A phenylalanine sits on a helix of our target, a flagellar FlbD family protein from the Terrabacteria group, along a hydrophobic stripe bordered by charged side chains. We began with a 74-residue minibinder that laid two helices along that stripe.

Here is the target: MIRLHRLDGSQFVVNGELIETIEATPDTMVRLTNGKVFVVRESVDQVMSRALSYKRAVFEGLVGHPLGILPSRWSNDAEPGEPR

And the starting binder: SLSSEEREARRRRELRTLGEMLREIEALMAAVDAQIALKKAAGASKVLINKLKQTKRDFANLHRMIARRAAKIA

Computed backbone of the complex, before any changes:
């Protein structure tokens, strides 16, 4: 599950498996496979990074161990604009 | 505000970050394929194999979204 924030600051959780598109216009729009659309405070890159971190965690859960490929830096990045 | 050189530097950093995510997803999709082969050889259930296949499709969808973003800002 991916935690996101609406423009009014209210929090919601979305199943990352349902995300179909992520676009900026200029606010970030997250479209689900069921057609629901959310406008969120997070940037496109933040939503993409959280989606990736979620999918990696799902995969690791299925195989029963950490993969060691990359840390979860994308889900909790506190340093704006700096890649690792 | 920002000079054209500063805006270009920010774009290059964003493209680098997106590129890192793309390479990570490509490695993860390859790892999913390897795990499917290992689990099949070990006699794992079809439920597990199908969940791994869905995981690969989800990685591919995310890869497409990130690649589209990268192409848009390049």
């Amino acid at each position: 599950m991916i935690r996101l924030h609406r423009l009014d600051g209210s929090q919601f959780v979305v199943n990352g498996e349902l995300i179909e598109t992520i676009e900026a216009t200029p606010d970030t729009m997250v479209r689900l496979t069921n057609g629901k659309v959310f406008v969120v405070r997070e940037s496109v890159d933040q939503v993409m990074s959280r989606a990736l971190s979620y999918k990696r965690a799902v995969f690791e859960g299925l195989v029963g161990h950490p993969l060691g490929i990359l840390p979860s830096r994308w889900s909790n990045d506190a340093e704006p604009g700096e890649p690792r | 505000s920002l000079s054209s050189e500063e805006r270009e530097a920010r774009r290059r950093r964003e493209l680098r970050t997106l590129g890192e995510m793309l390479r990570e997803i490509e490695a993860l999709m390859a790892a999913v394929d390897a795990q499917i082969a290992l689990k099949k050889a070990a006699g794992a259930s079809k439920v597990l194999i199908n969940k791994l296949k869905q995981t690969k499709r989800d990685f591919a969808n995310l890869h497409r979204m990130i690649a589209r973003r990268a192409a848009k800002i390049a």

Every structure and binding effect here was computed, and none was measured. Each variant carried two binder mutations and was compared with the parent sequence, the best design up to then. Mutations were carried forward only if the variant did better. Both chains have a Leu52, a Phe59 and a Leu62, so keep an eye on whose is whose.

## Variant 1: Gln35 and Leu62

With glutamate in place of Gln35 and lysine in place of Leu62, the complex showed greatly impaired predicted binding. The glutamine had rested on target Phe59 and Val63, the leucine on target Ala51 and Leu52. No reliable binding pose emerged, perhaps because both mutations brought charge to hydrophobic surfaces.

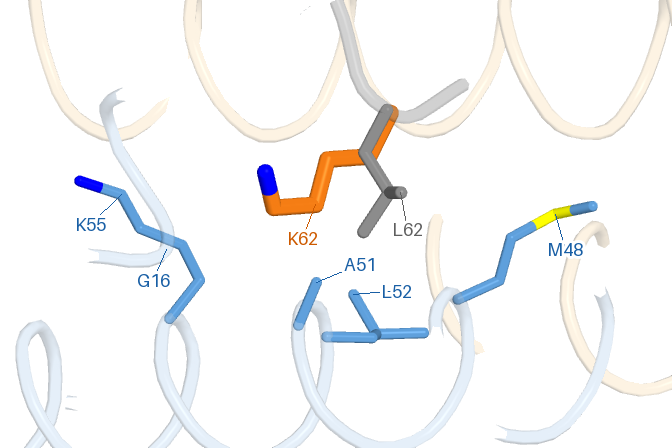
Lysine (orange) in place of binder Leu62 (gray), with target residues including Ala51, Leu52 and Lys55 in blue. In every panel, a dashed line is a polar contact in that particular model; some don't hold up in repeat predictions, and the text doesn't count them.

## Variant 2: Glu14 and Leu48

With histidine in place of Glu14 and phenylalanine in place of Leu48, computed affinity roughly held. Histidine turned a like-charge encounter with target Asp45 into a hydrogen bond and packing, while phenylalanine met target Leu62 as leucine had. The contacts looked better, but brought no clear gain, and neither mutation was kept.

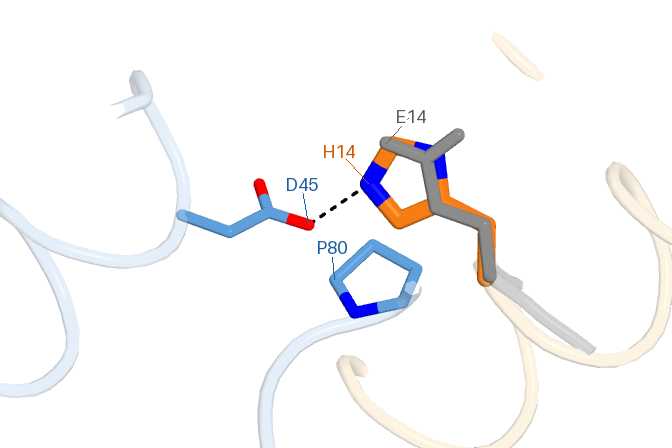
Histidine in place of binder Glu14, with target Asp45 and Pro80.

## Variant 3: Gln35 and Leu62

Arginine in place of both Gln35 and Leu62 was predicted to leave the binder far less able to bind. The original residues had covered target Phe59, Val63, Ala51 and Leu52, and now the binder could not be placed with confidence. Positive charge at both positions seemed to suit these greasy patches as poorly as mixed charges had.

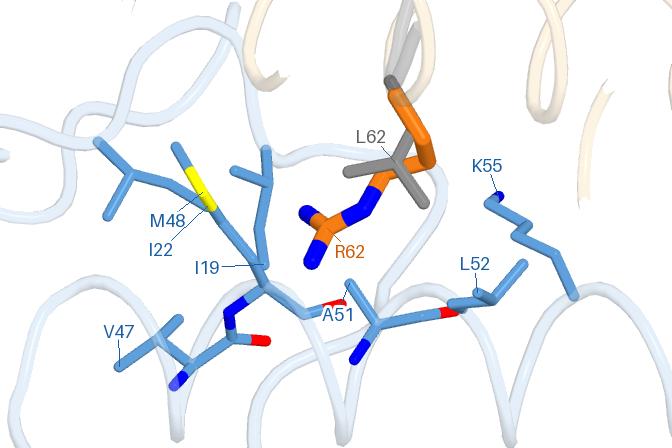
Arginine in place of binder Leu62, overlaid on the parent's pose, with target Met48, Ala51 and Leu52.

## Variant 4: Lys51 and Ile66

Against the parent sequence, arginine in place of Lys51 and phenylalanine in place of Ile66 were predicted to make a poorer binder. Arginine stayed on target Leu62, and the ring reached target Leu52 as well as Met48. Binder Glu24 even gained a salt bridge to target Arg56, so the contacts don't explain the decline.

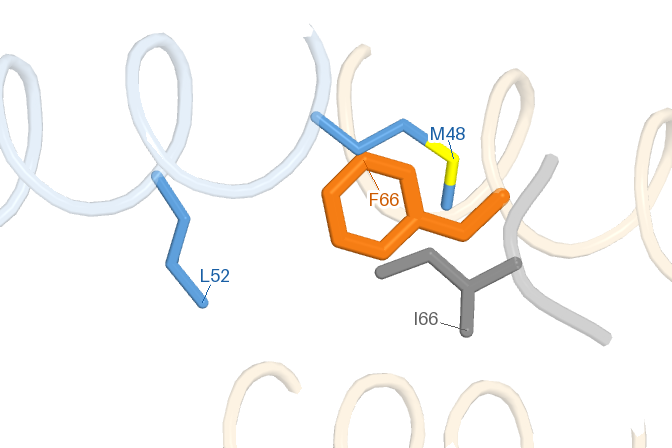
Phenylalanine in place of binder Ile66, with target Met48 and Leu52.

## Variant 5: Arg10 and Asp58

With glutamate in place of Arg10 and serine in place of Asp58, the complex showed improved predicted binding. The aspartate had formed a salt bridge with target Lys55, but sat close to the target's negative Glu17. Neutral serine hydrogen-bonded to both, and binder Leu62 gained packing against that lysine.

Relief of repulsion is a plausible reason, since position 10 made no steady contact in this comparison, though neither mutation was tested alone. Both entered the parent sequence.

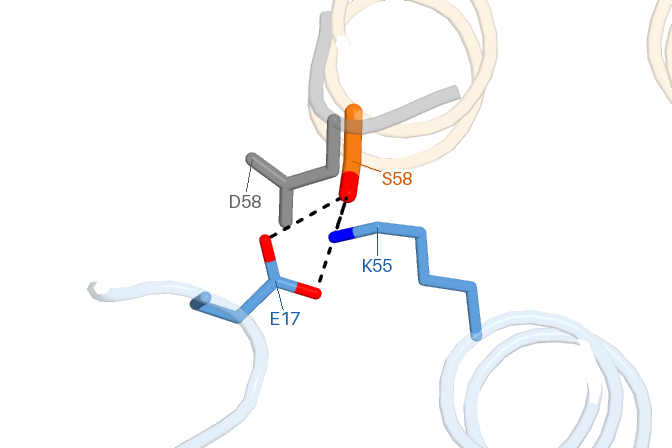
Serine in place of binder Asp58, with target Glu17 and Lys55.

## Variant 6: Thr17 and Met65

As a result of serine in place of Thr17 and lysine in place of Met65, computed affinity increased. Where threonine had no lasting partner, serine hydrogen-bonded to target Asp45, and binder Leu18 and Met21 settled against the same residue. Methionine 65 had touched target Ile19, Glu20 and Ile22; lysine kept only Glu20.

Both mutations may have suited the acidic edges of the site, and we can't divide the credit. Both were carried forward.

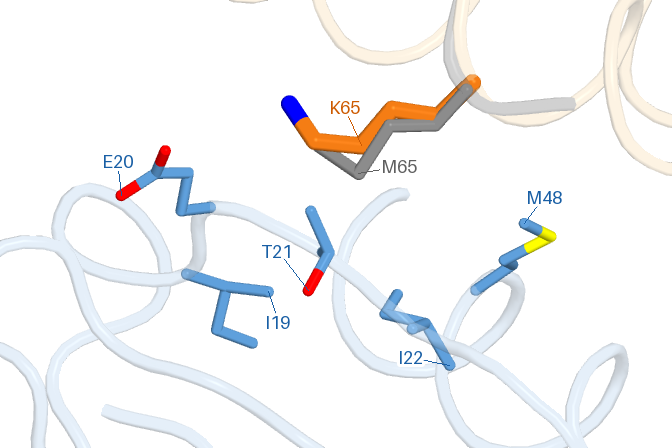
Lysine in place of binder Met65, with target Ile19, Glu20 and Ile22.

## Variant 7: Val32 and Arg69

Serine in place of Val32 and glycine in place of Arg69 were expected to leave the binder much less able to bind. Serine still touched target Phe59, but binder Leu28 and Ala31 lost that ring, and glycine gave up arginine's packing on target Val44 and Met48. New contacts with target Val63 and Pro71 apparently could not compensate.

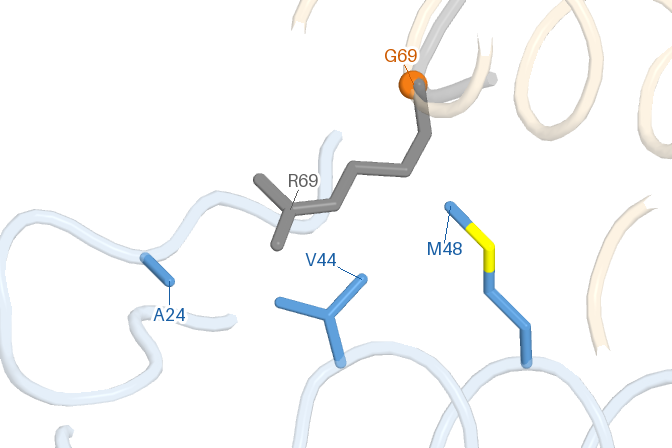
Glycine in place of binder Arg69, with target Ala24, Val44 and Met48.

## Variant 8: Arg13 and Phe59

Against the parent sequence, lysine in place of Arg13 and tyrosine in place of Phe59 were predicted to make a far poorer binder. Tyrosine hydrogen-bonded to the target backbone at Lys55 and Arg56, but stopped packing against Arg56. Meanwhile, target Asp45 lost its salt bridge to position 13 and its contacts with binder Ser17 and Leu18. Either set of losses could have outweighed the new bonds.

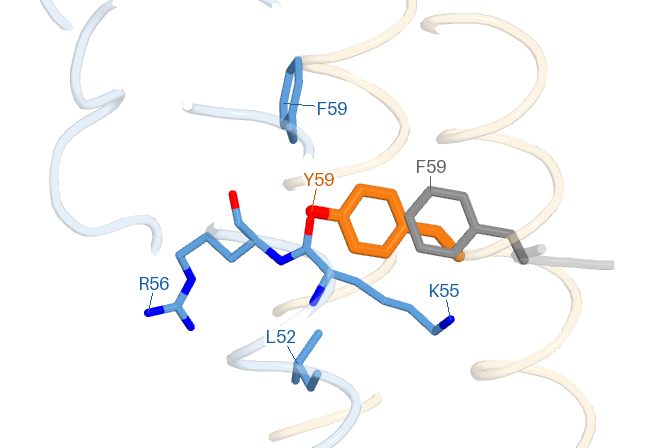
Tyrosine in place of binder Phe59, with target Leu52, Lys55, Arg56 and Phe59.

## Variant 9: Leu28 and Ile66

With methionine in place of Leu28 and tyrosine in place of Ile66, modelled binding was severely impaired. Methionine retained target Arg56 and Phe59, and tyrosine stayed on target Met48, adding a hydrogen bond to its backbone. Farther off, binder Arg13 and Leu18 let go of target Asp45, suggesting that the new shapes had shifted the fit.

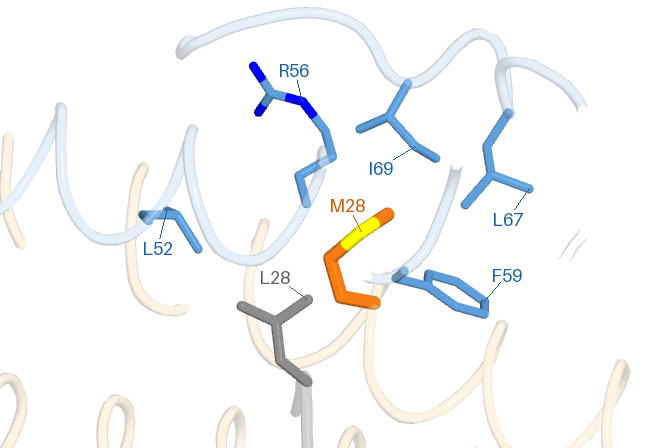
Methionine in place of binder Leu28, with target Arg56 and Phe59.

## Variant 10: Met21 and Ile66

As a result of phenylalanine in place of Met21 and leucine in place of Ile66, predicted affinity decreased. The ring kept target Met48, Ser49 and Leu52, and leucine kept Met48. However, binder positions 14, 18 and 21 all stopped packing against target Asp45, which may have been the cost.

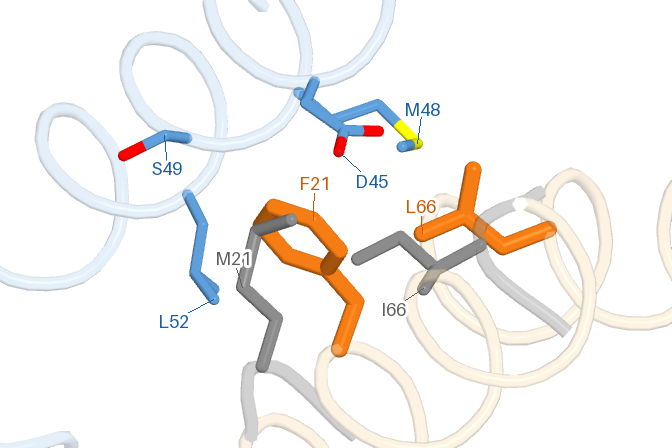
Phenylalanine and leucine in place of binder Met21 and Ile66, with target Asp45, Met48, Ser49 and Leu52.

## Variant 11: Glu24 and Phe59

Tryptophan in place of Glu24 and glutamine in place of Phe59 were predicted to leave the binder far less able to bind. The glutamate had paired with target Arg56, and the phenylalanine had nestled among target Leu52, Lys55, Arg56 and Phe59. No trustworthy pose remained, plausibly because a salt bridge and a central hydrophobic ring went together.

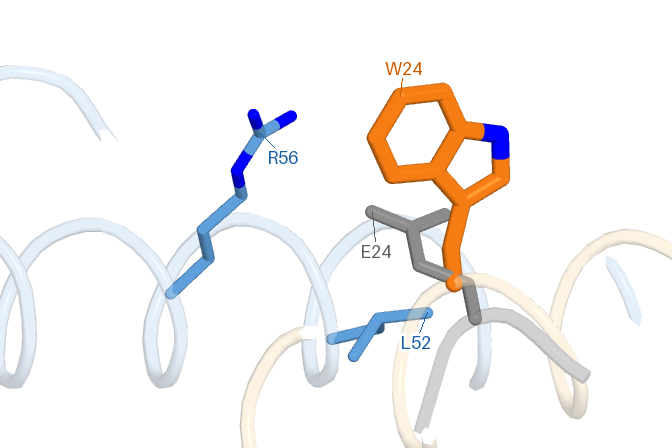
Tryptophan in place of binder Glu24, overlaid on the parent's pose, with target Leu52 and Arg56.

## Variant 12: Thr55 and Leu62

Against the parent sequence, methionine in place of Thr55 and arginine in place of Leu62 were predicted to make a much poorer binder. Threonine had touched target Phe59, and leucine target Ala51, Leu52 and Lys55. For the third time, a charge at binder position 62 came with an uncertain pose, which points to a hydrophobic requirement there, although a second mutation was always present.

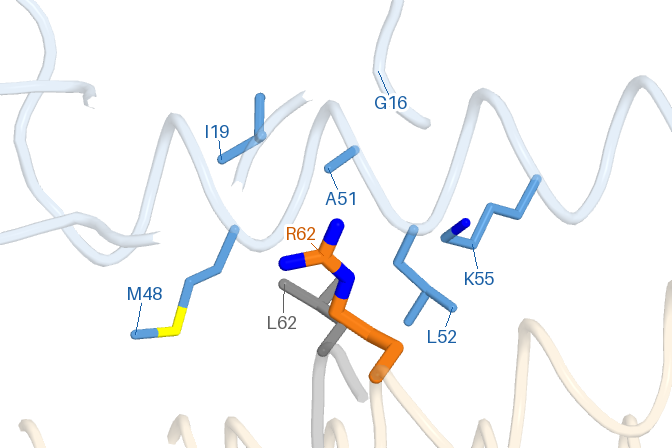
Arginine in place of binder Leu62, with target Ala51, Leu52 and Lys55.

## Variant 13: Ala31 and Ile66

With leucine in place of both Ala31 and Ile66, the complex showed impaired predicted binding. Position 31 kept target Phe59 and added Ile69, while position 66 stayed on target Met48. Only binder Leu18's contact with target Asp45 disappeared, so the contacts offer little explanation.

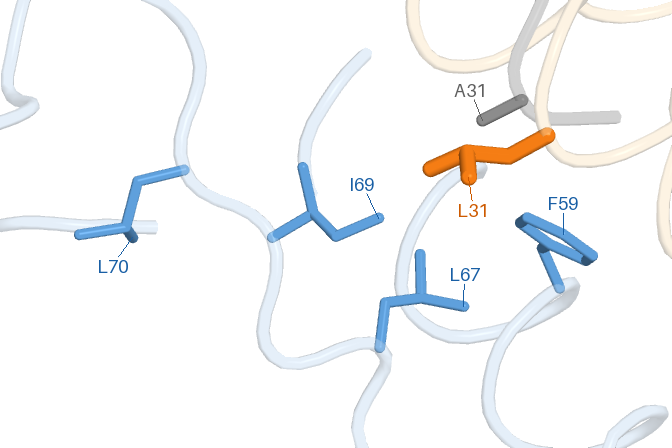
Leucine in place of binder Ala31, with target Phe59 and Ile69.

## Variant 14: Leu18 and Lys51

As a result of glycine in place of Leu18 and methionine in place of Lys51, computed affinity fell. Methionine lay against target Leu62 as lysine had, but target Asp45 lost its contacts with binder positions 13, 18 and 21. Glycine offers no side chain and tends to loosen helices, which may have contributed.

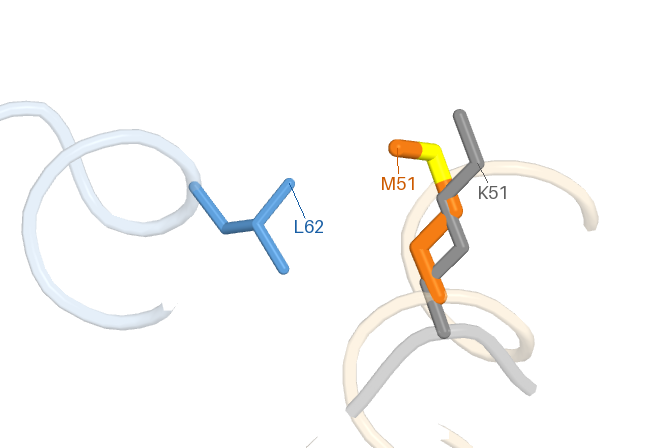
Methionine in place of binder Lys51, with target Leu62.

## Variant 15: Glu14 and Ala31

Glycine in place of Glu14 and asparagine in place of Ala31 were expected to leave the binder much less able to bind. The like charge near target Asp45 vanished, but so did its packing with position 14 and its salt bridge with binder Arg13. Asparagine still met target Phe59. A looser helix or a polar amide against that ring could have been responsible.

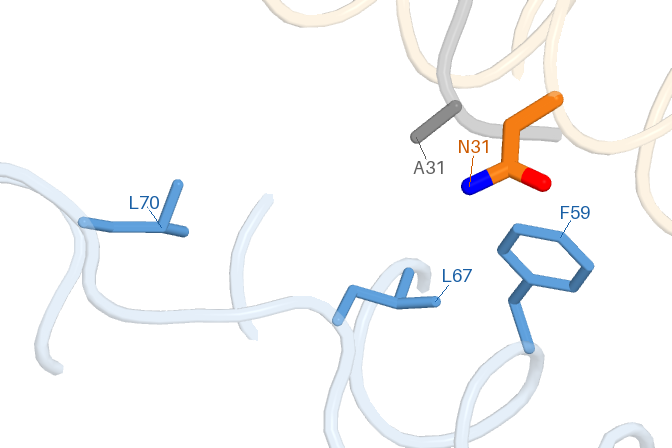
Asparagine in place of binder Ala31, with target Phe59, Leu67 and Leu70.

## Variant 16: Leu28 and Arg69

Against the parent sequence, asparagine in place of Leu28 and glutamine in place of Arg69 were predicted to make a far poorer binder. Glutamine preserved the packing on target Val44 and Met48, but position 28 left target Arg56 and Phe59 for Ile69. That probably hurt, as may the loss of binder Arg13's salt bridge.

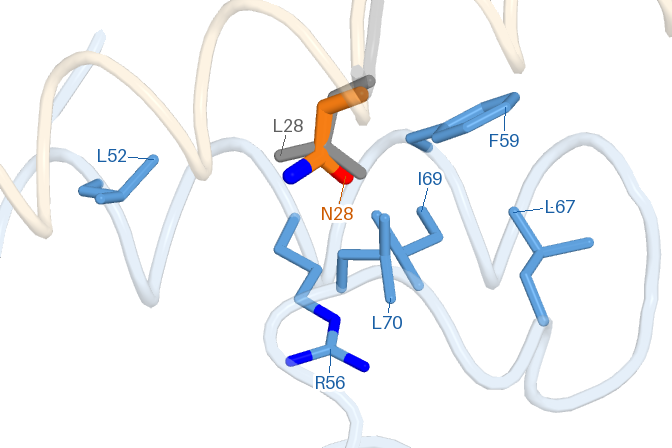
Asparagine in place of binder Leu28, with target Arg56, Phe59 and Ile69.

## Variant 17: Glu24 and Leu52

With tyrosine in place of Glu24 and aspartate in place of Leu52, modelled binding was greatly impaired. No convincing pose was found. Tyrosine could not reproduce the salt bridge to target Arg56, and aspartate put a charge where leucine had lain against target Phe59 and Leu62; either might have been costly.

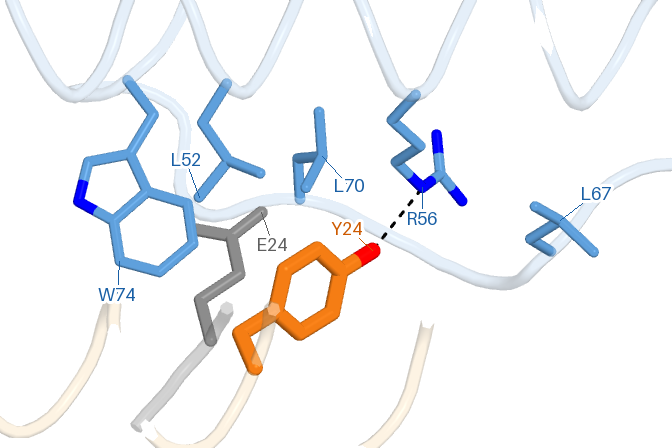
Tyrosine in place of binder Glu24, with target Leu52, Arg56 and Trp74.

## Variant 18: Leu48 and Phe59

As a result of tyrosine in place of Leu48 and histidine in place of Phe59, predicted affinity dropped sharply. Tyrosine kept target Leu62, but histidine retained only target Lys55, and binder Arg13 and Ser17 lost their bonds to target Asp45. The smaller, more polar ring seemed a poor match for phenylalanine's niche.

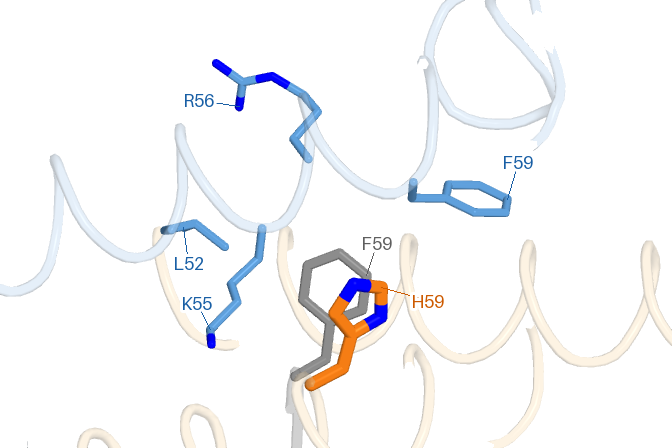
Histidine in place of binder Phe59, with target Leu52, Lys55, Arg56 and Phe59.

## Variant 19: Arg13 and Leu28

Glutamate in place of Arg13 and histidine in place of Leu28 were predicted to leave the binder far less able to bind. The charge reversal removed the salt bridge to target Asp45. Histidine kept target Arg56 but traded Phe59 for Ile69, so both electrostatics and packing may have suffered.

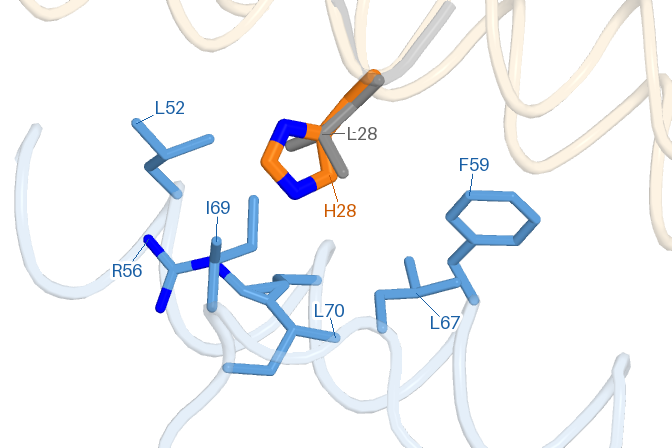
Histidine in place of binder Leu28, with target Arg56, Phe59 and Ile69.

## What this target wants

The best design was variant 6, predicted to bind far better than the start. It carried glutamate in place of Arg10, serine in place of both Thr17 and Asp58, and lysine in place of Met65.

Here is its sequence: SLSSEEREAERRRELRSLGEMLREIEALMAAVDAQIALKKAAGASKVLINKLKQTKRSFANLHRKIARRAAKIA

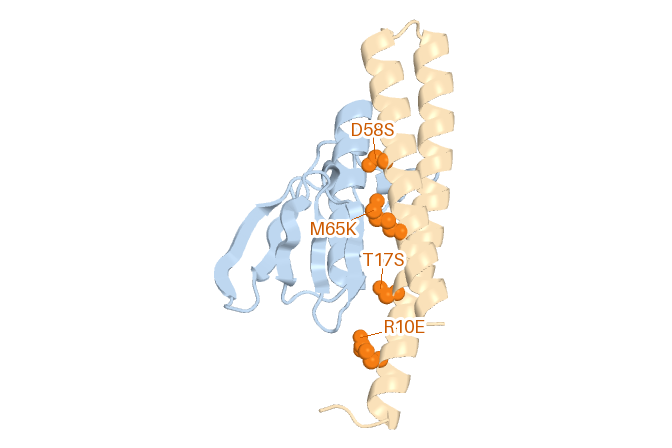
The final complex, with the target in pale blue, the binder in pale orange and the side chains that differ from the start as orange spheres.

Because mutations came in pairs, lessons about single positions are inferences. The predictions favored a closely fitted hydrophobic core, with binder Met21, Leu28, Ala31, Val32, Leu52, Phe59, Leu62 and Ile66 covering the target's stripe from Met48 through Phe59 to Leu62.

Around that core, they favored matching the target's charges. Binder Arg13 and Ser17 engaged target Asp45, binder Glu24 paired with target Arg56, and binder Lys65 lay against target Glu20. A small, neutral hydrogen bonder at binder position 58 suited target Glu17 and Lys55, and the long side chain of binder Arg69 covered target Val44 and Met48.

The predictions argued against charged or polar residues in the core, especially at binder positions 28, 59 and 62, and against glycine in the contacting helices. They also disfavored variants that enlarged or reshaped binder positions 21, 28, 31 and 66, even when the local contacts survived.